# Designing a minibinder against octopus beta-microseminoprotein

The target was beta-microseminoprotein from octopus.

Target sequence: MYQLHLILLCVSFCSLFRPTASFCYEQNANTEFTRFGRAIKFCSFRGIKLLSGSRLKTQDCFSCNCTTEKLKCCGFGVNSGLHVVPRHCKMLKDGCTPHYVRRDNENVDCVSGTPIMIDDSAHKKSDHD

Starting minibinder: MLRVEMEANKTYVFDPPPGYRLWGLPPPPSNKDAELEVLIDASGRVRLRSDRPQEVRLRYEYEPAQ

Folding the sequences together gives this model.
């Protein structure tokens, strides 16, 4: 009884808060043949031959997987979909991790309202306790 | 940042340090006639091979536990 109610709540909650699908793109893999007829399968990615089986993340926040058939890249973090930011907030990037801060004070987390670490001296000492 | 002075047709293998993953890719060959082959497996190991001598740069960054 209790477990069934939790399962139903989880399903409903997930349906209501299903994340926007990440932006994804696909590109067909390439095939080249050696002089002896052996097939080599790879993805052409940013000027390199990315051999089949490769998985990587890019600095522009795409997660890519190269198979024998295709290269599939999906956005993550700041590129995981449409971000709606309240007017009193703005998004700052930490690599691919989005942080939402107050527009009028970037040292304050917009969601929690608590202060954020500022500058190297505070960061360096506080984070290592 | 790791810099690799690649010889032609020699395979180089790099394991990420514990907790690190490859961030970005090696830059494409500046010479359009050169080919750079890259394999990045699920563990984050990188295999590189170039048909020409060149310098390749690998950038690993710490990835916090999820």
């Amino acid at each position: 009884m209790y477990q069934l109610h939790l399962i139903l709540l989880c399903v409903s909650f997930c349906s209501l808060f299903r994340p926007t699908a990440s932006f994804c793109y696909e590109q067909n893999a390439n095939t080249e043949f050696t002089r002896f007829g052996r097939a080599i399968k790879f993805c052409s990615f940013r000027g390199i031959k990315l051999l089949s089986g490769s998985r990587l993340k890019t600095q522009d926040c795409f997660s890519c997987n190269c198979t024998t058939e295709k290269l599939k890249c999906c956005g993550f973090g700041v590129n995981s979909g449409l971000h709606v930011v309240p007017r009193h907030c703005k998004m700052l990037k930490d690599g691919c991790t989005p942080h939402y801060v107050r527009r009028d004070n970037e040292n304050v987390d917009c969601v929690s309202g608590t202060p954020i670490m500022i500058d190297d001296s505070a960061h360096k000492k506080s984070d290592h306790d | 940042m790791l810099r690799v002075e690649m010889e032609a047709n020699k395979t180089y293998v790099f394991d990420p340090p514990p907790g690190y993953r490859l961030w970005g890719l090696p830059p494409p060959p500046s010479n359009k006639d050169a080919e750079l082959e890259v394999l990045i497996d699920a563990s984050g190991r990188v295999r590189l091979r170039s048909d020409r001598p060149q310098e390749v740069r690998l950038r690993y960054e710490y990835e916090p536990a999820q």

All structures and binding outcomes here are computed predictions, with no experimental affinity measurements behind them.

Trial 1. W23S+D41Y ranked far lower than the starting sequence. Binder W23 had rested against target Q59, F76 and C96, while binder D41 only grazed target G53. The variant could not be placed reliably on the target. Losing the large indole ring may have mattered, but so may adding the tyrosine.

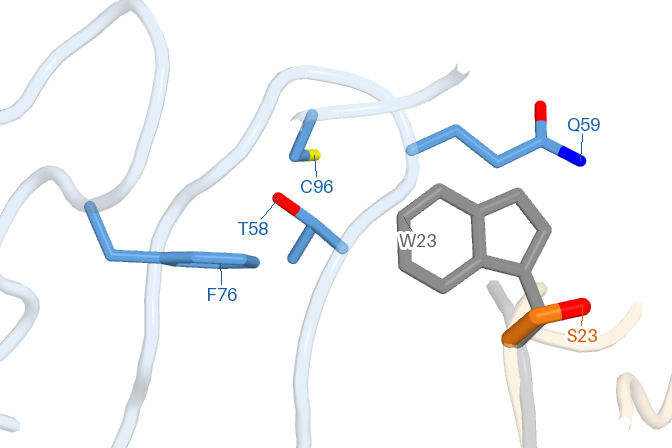
W23S overlaid on the earlier pose near target Q59, F76 and C96, with the old side chain gray, the new one orange and target residues blue. Here and below, any dashes link polar atoms that lie close in one sampled model; the text follows the consensus of the predictions, so the two can differ.

Trial 2. G24Y+P26D+E37Y was predicted to bind much more tightly and became the parent sequence. On binder strand 4, E37 had simply leaned on target K49; Y37 packed against and hydrogen-bonded to both target E32 and K49. Removing an acid near E32 plausibly helped too. On strand 3, Y24 lost the glycine's backbone hydrogen bond to target K57, and D26 made no lasting contact. Binder L25 also let go of target F45 and L56. Y37 looked the likeliest contributor, though it was not tested alone.

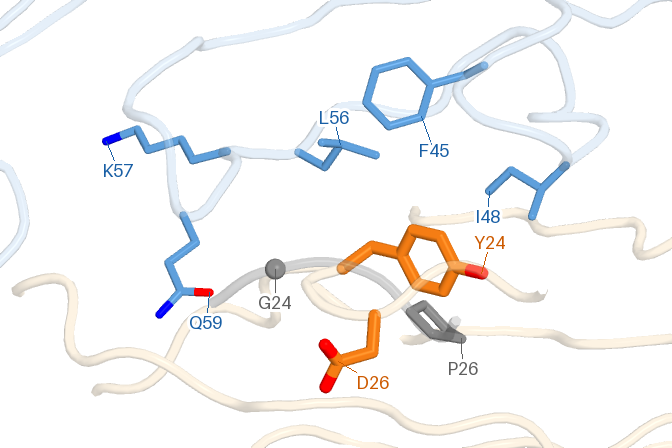
G24Y and P26D with target F45, I48, L56, K57 and Q59.

Trial 3. L36Q+V38T+I40K ranked far below the parent sequence, with no dependable binding geometry. These three strand 4 residues had paired with the target's backbone while their side chains covered target I48, L50 and L56. Polar replacements probably suited that greasy surface poorly.

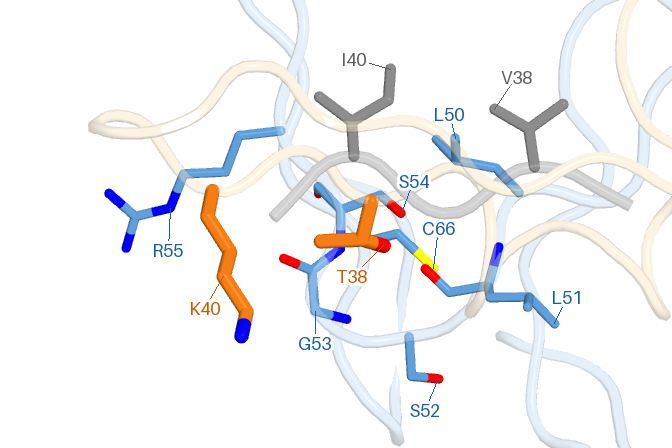
V38T and I40K overlaid on the earlier pose beside target L50 through R55.

Trial 4. With Y37D+E63D, predicted binding was much weaker and the docking became uncertain. Binder E63 had no persistent contact in the parent sequence, which made position 37 the stronger suspect. Aspartate removed the ring lying on target E32 and K49 and would put negative charge near E32.

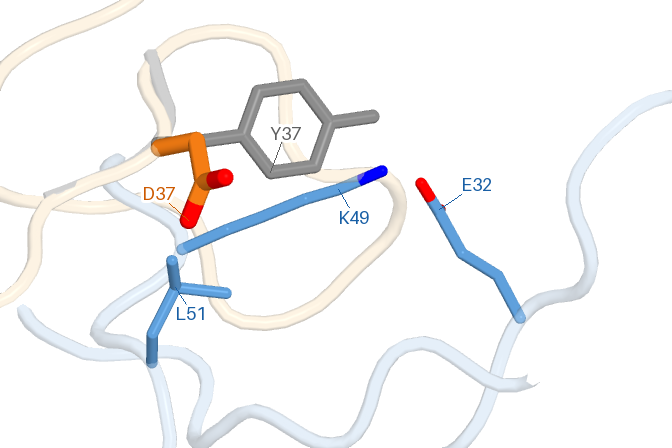
Y37D overlaid on the earlier pose with target E32, K49 and L51.

Trial 5. Y37K+L39F+R59Q also ranked far lower, and no reliable complex emerged. Binder Y37's ring gave way to a positive charge near target K49, while binder L39, which had packed on target L51, became bulkier. Either could have hurt. Binder R59 had only brushed target Q59.

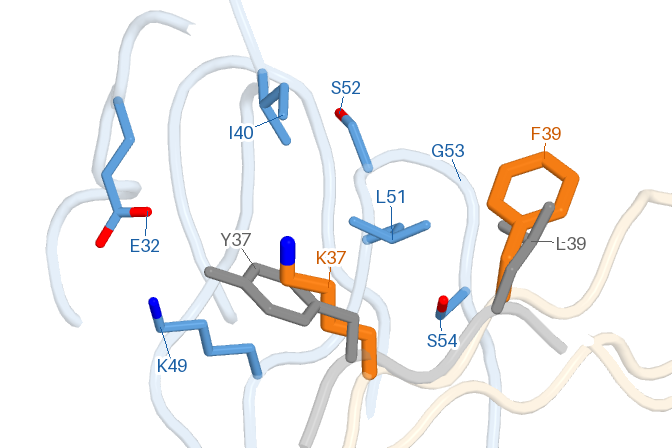
L39F and Y37K with target E32, K49, L51 and nearby residues.

Trial 6. P28F+R59L ranked higher and was carried forward. Binder P28 had touched target I48, but F28 found no steady partner, and binder L59 grazed target Q59 just as the arginine had. Elsewhere, binder P29 picked up target I48 and binder Y24 settled against target Q59. Any benefit therefore seemed indirect, perhaps a shift in strand 3.

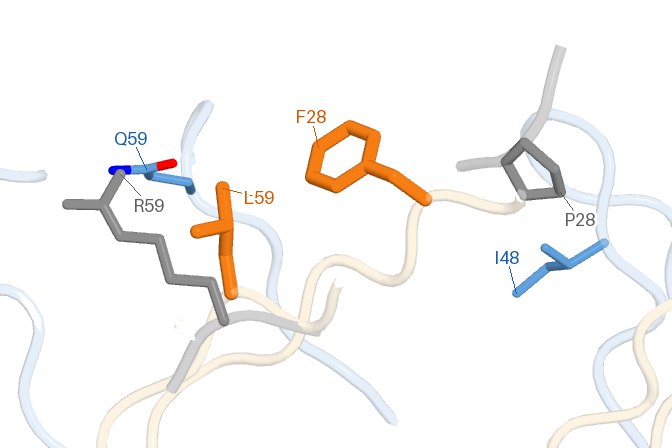
R59L and P28F with target I48 and Q59.

Trial 7. N9D+D26E+L36H was predicted to bind much more weakly, without a trustworthy pose. Binder N9 had no regular target contact. Binder D26 by now lay against target T58 and Q59, hydrogen-bonding to the latter's backbone. Binder L36 had packed on target I48, where a more polar histidine may have fitted badly.

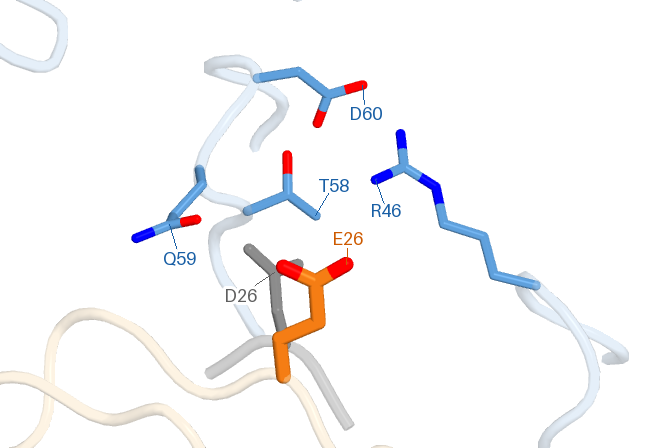
D26E with target R46, T58, Q59 and D60.

Trial 8. L36A+Y37W+L39M ranked far lower, although it could still be docked. Binder A36 kept the backbone hydrogen bond to target K49 but no longer reached I48. Binder W37 stayed on target K49 but lost E32, and binder M39 kept target L51 and added G53. This suggested that strand pairing needed support from well-fitting side chains.

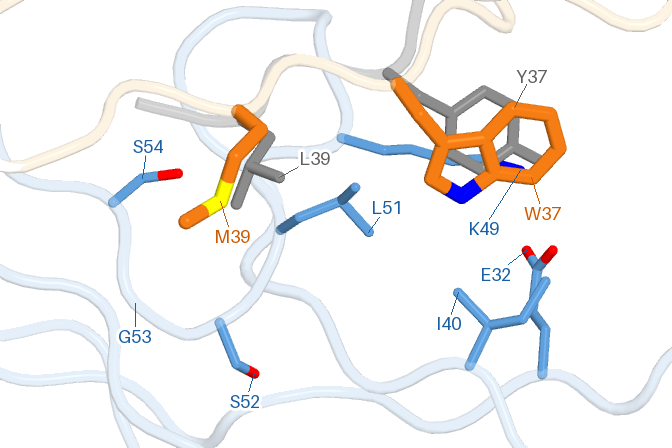
Y37W and L39M with target E32, K49, L51 and G53.

Trial 9. D26E+E35N left the ranking essentially unchanged and was not kept. The longer binder E26 formed a salt bridge with target R46 but remained near the negative target D60. Binder N35 traded a salt bridge with target K49 for a hydrogen bond. These effects may have cancelled, or each been small. The result also pointed away from D26E as the problem in trial 7.

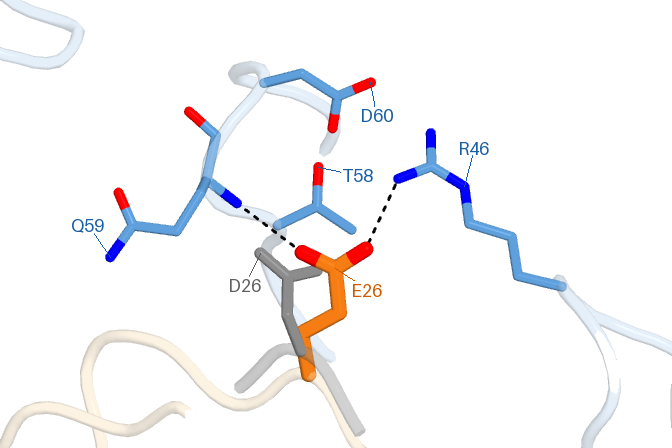
D26E beside target R46, T58, Q59 and D60.

Trial 10. Predicted binding tightened with Y24S+I40V, which became the new parent sequence. Binder S24 kept target K57 but gave up T58 and Q59, and binder L59 now packed on target Q59. Binder V40 retained the hydrogen bond to target S54, moved its packing from S54 and L56 to R55, and gained a backbone hydrogen bond with R55. Smaller side chains may have let the strands sit closer.

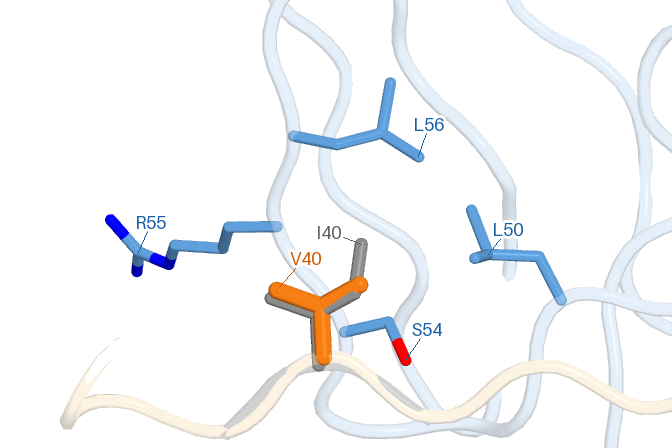
I40V with target L50, S54, R55 and L56.

Trial 11. L2M+L36I+V40E ranked far lower, and its placement was unreliable. Binder L2 had no sustained target contact. Isoleucine at 36 preserved hydrophobicity but changed the shape facing target I48. Glutamate at 40 might seem to complement target R55, but it would also bring charge close to L56. Neither effect was isolated.

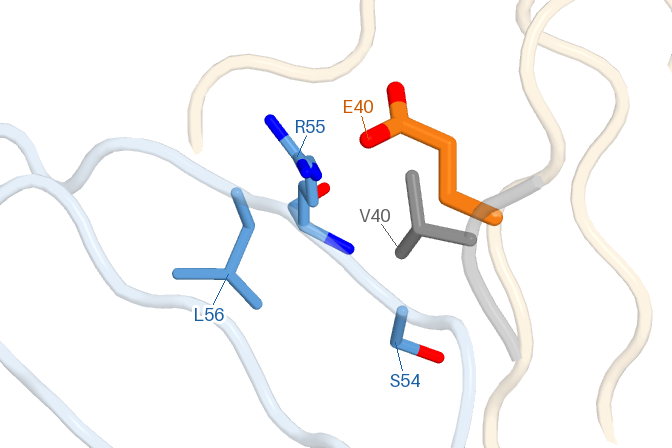
V40E overlaid on the earlier pose with target S54, R55 and L56.

Trial 12. S24Y+Y37Q was predicted to bind more weakly. Binder Y24 regained target T58 and Q59, but binder Q37 kept only target L51, losing the tyrosine's contacts with E32 and K49. Binder P27 and L59 also came away from target I48 and Q59, respectively. A new salt bridge between binder D26 and target R46 evidently did not compensate.

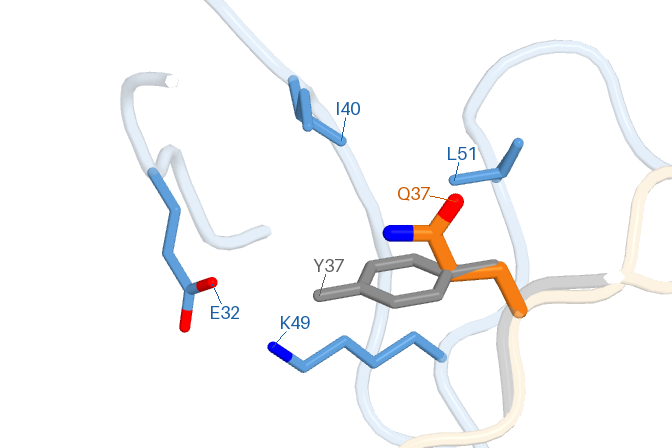
Y37Q with target E32, I40, K49 and L51.

Trial 13. L36K+Y60W fell far below the parent sequence, with no convincing complex. Lysine would place a charge where binder L36 had covered the hydrophobic target I48. Binder Y60 had made no stable target contact, though replacing it could have disturbed the binder's own fold.

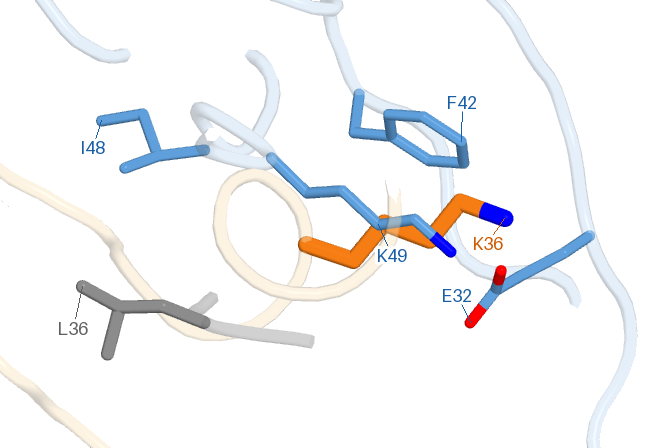
L36K overlaid on the earlier pose with target E32, F42, I48 and K49.

Trial 14. E5R+W23V ranked about level with the parent sequence and was not adopted. Position 5 stayed out of steady contact. Binder W23 had packed on target K57 and F76, whereas V23 merely skimmed K57, and binder S24 lost K57 too. In this background, the large ring appeared dispensable.

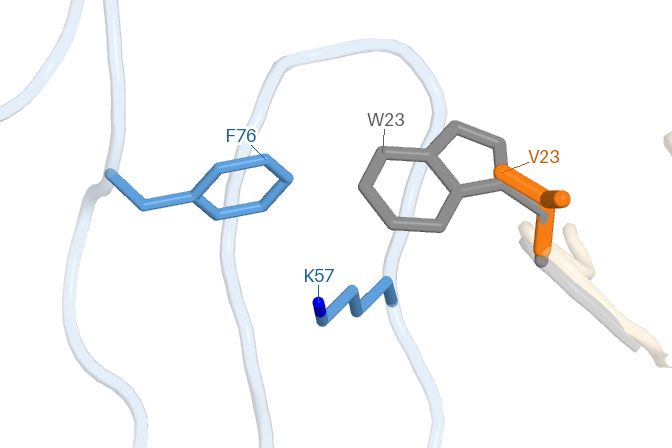
W23V with target K57 and F76.

Trial 15. E35R+L59F made no real difference to predicted binding, so the parent sequence stayed. Reversing the charge at binder loop position 35 exchanged a salt bridge with target K49 for one with target E32, while leaving like charges close at K49. With both signs nearby, either charge could apparently find a partner. Binder F59 touched target Q59 more lightly than leucine had.

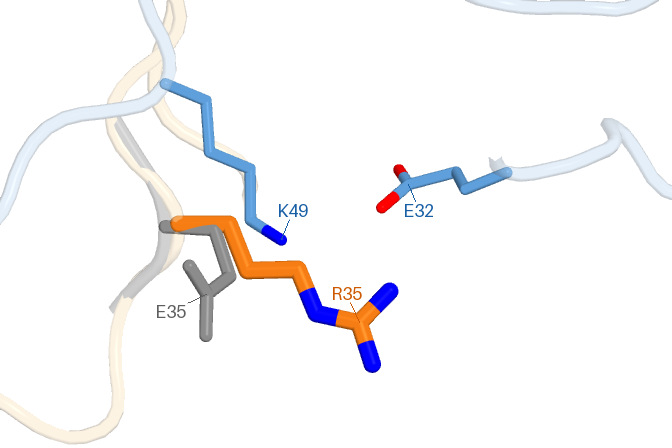
E35R with target E32 and K49.

Trial 16. For L25A+V38A, the ranking dropped sharply and the pose became uncertain. Binder V38 had packed on target I48 and L50 and paired with the backbone of K49 and L51. Binder L25 had bonded to the backbone of target K57. Alanine can still make backbone bonds, so lost packing, at the interface or within the binder, was the likelier cause.

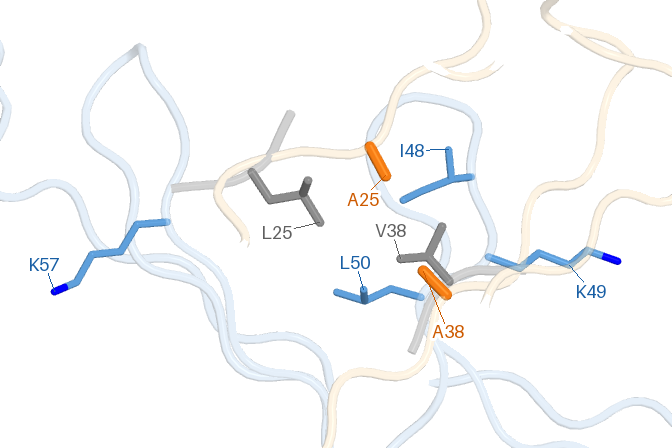
V38A and L25A overlaid on the earlier pose with target I48, K49, L50 and K57.

Trial 17. Y37H+L39I+V40W was predicted to bind far more weakly and could not be positioned with confidence. Histidine shortened the binder's reach toward target E32, isoleucine altered the shape meeting target L51, and tryptophan may have crowded the pairing at target S54 and R55. Their shares could not be separated.

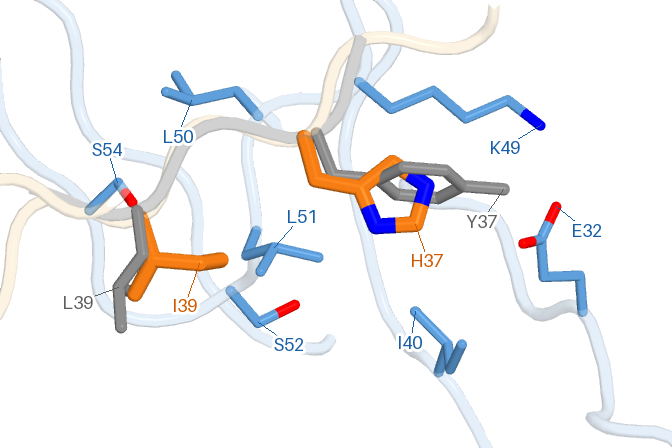
Y37H and L39I overlaid on the earlier pose with target E32, K49, L51 and neighbors.

Trial 18. L2I+W23R+Y60P ranked lower. Binder R23 lost target F76 and hardly met K57, and binder P27 lost target I48. Positions 2 and 60 had no consistent contacts before or after. Since similar losses at position 23 were tolerated in trial 14, the arginine's charge or a proline disrupting binder strand 6 offered better explanations.

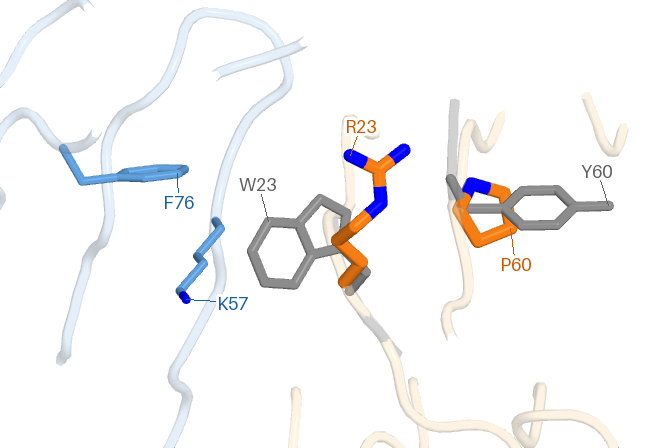
W23R and Y60P with target K57 and F76.

Trial 19. L25D+Y37L ranked far lower, leaving no credible docking. Leucine could not reproduce binder Y37's hydrogen bond to target E32. Aspartate, which is charged and a poor strand former, may also have unsettled binder position 25's backbone pairing with target K57.

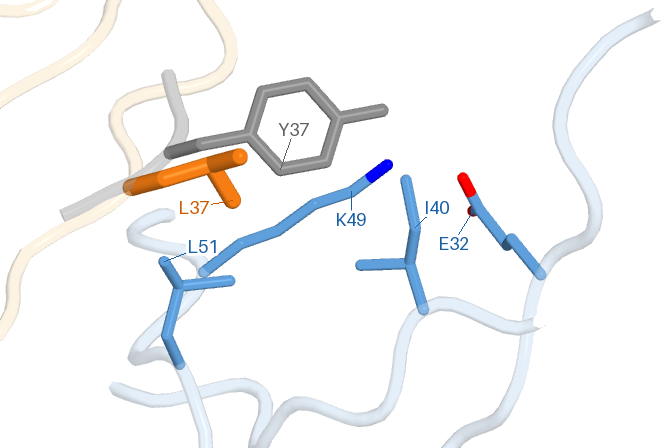
Y37L with target E32, I40, K49 and L51.

The best design overall came from trial 10. It carried G24S+P26D+P28F+E37Y+I40V+R59L relative to the start, ranked far higher, and had a confidently predicted interface.

Final sequence: MLRVEMEANKTYVFDPPPGYRLWSLDPFPSNKDAELYVLVDASGRVRLRSDRPQEVRLLYEYEPAQ

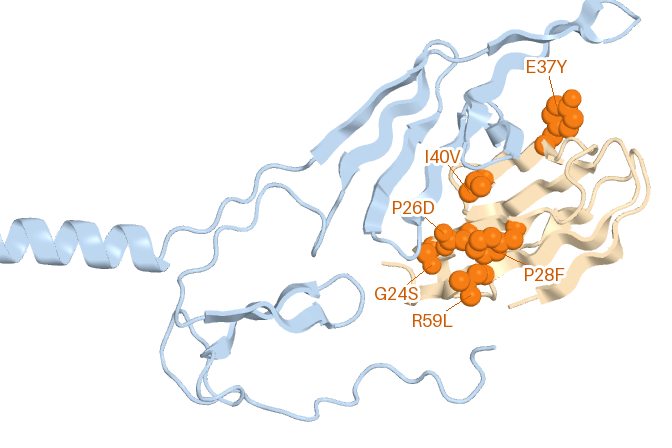
The final complex, with the target pale blue, the binder pale orange and side chains that differ from the start as orange spheres.

For this target, the predictions favored a binder strand at positions 36–40 pairing with the backbone of target K49, L51 and R55. Its preferred side chains were hydrophobic: leucine at 36 against target I48, valine at 38 against I48 and L50, leucine at 39 on L51, and a compact valine at 40. At 37 they favored tyrosine, which could both pack across target E32, K49 and L51 and hydrogen-bond to E32. Strand 3 added support, with binder L25 pairing with target K57, an acidic residue at 26 bonding to the backbone of target Q59, and prolines 27 and 29 on target I48.

Binder position 35 tolerated either charge, and 23 accepted a smaller hydrophobe. The predictions disfavored designs that put polar or charged residues at 36, 38 or 40, added bulk at 40, or replaced L25, L36, V38 or Y37. Because every trial combined mutations, these preferences remain inferences from recurring patterns.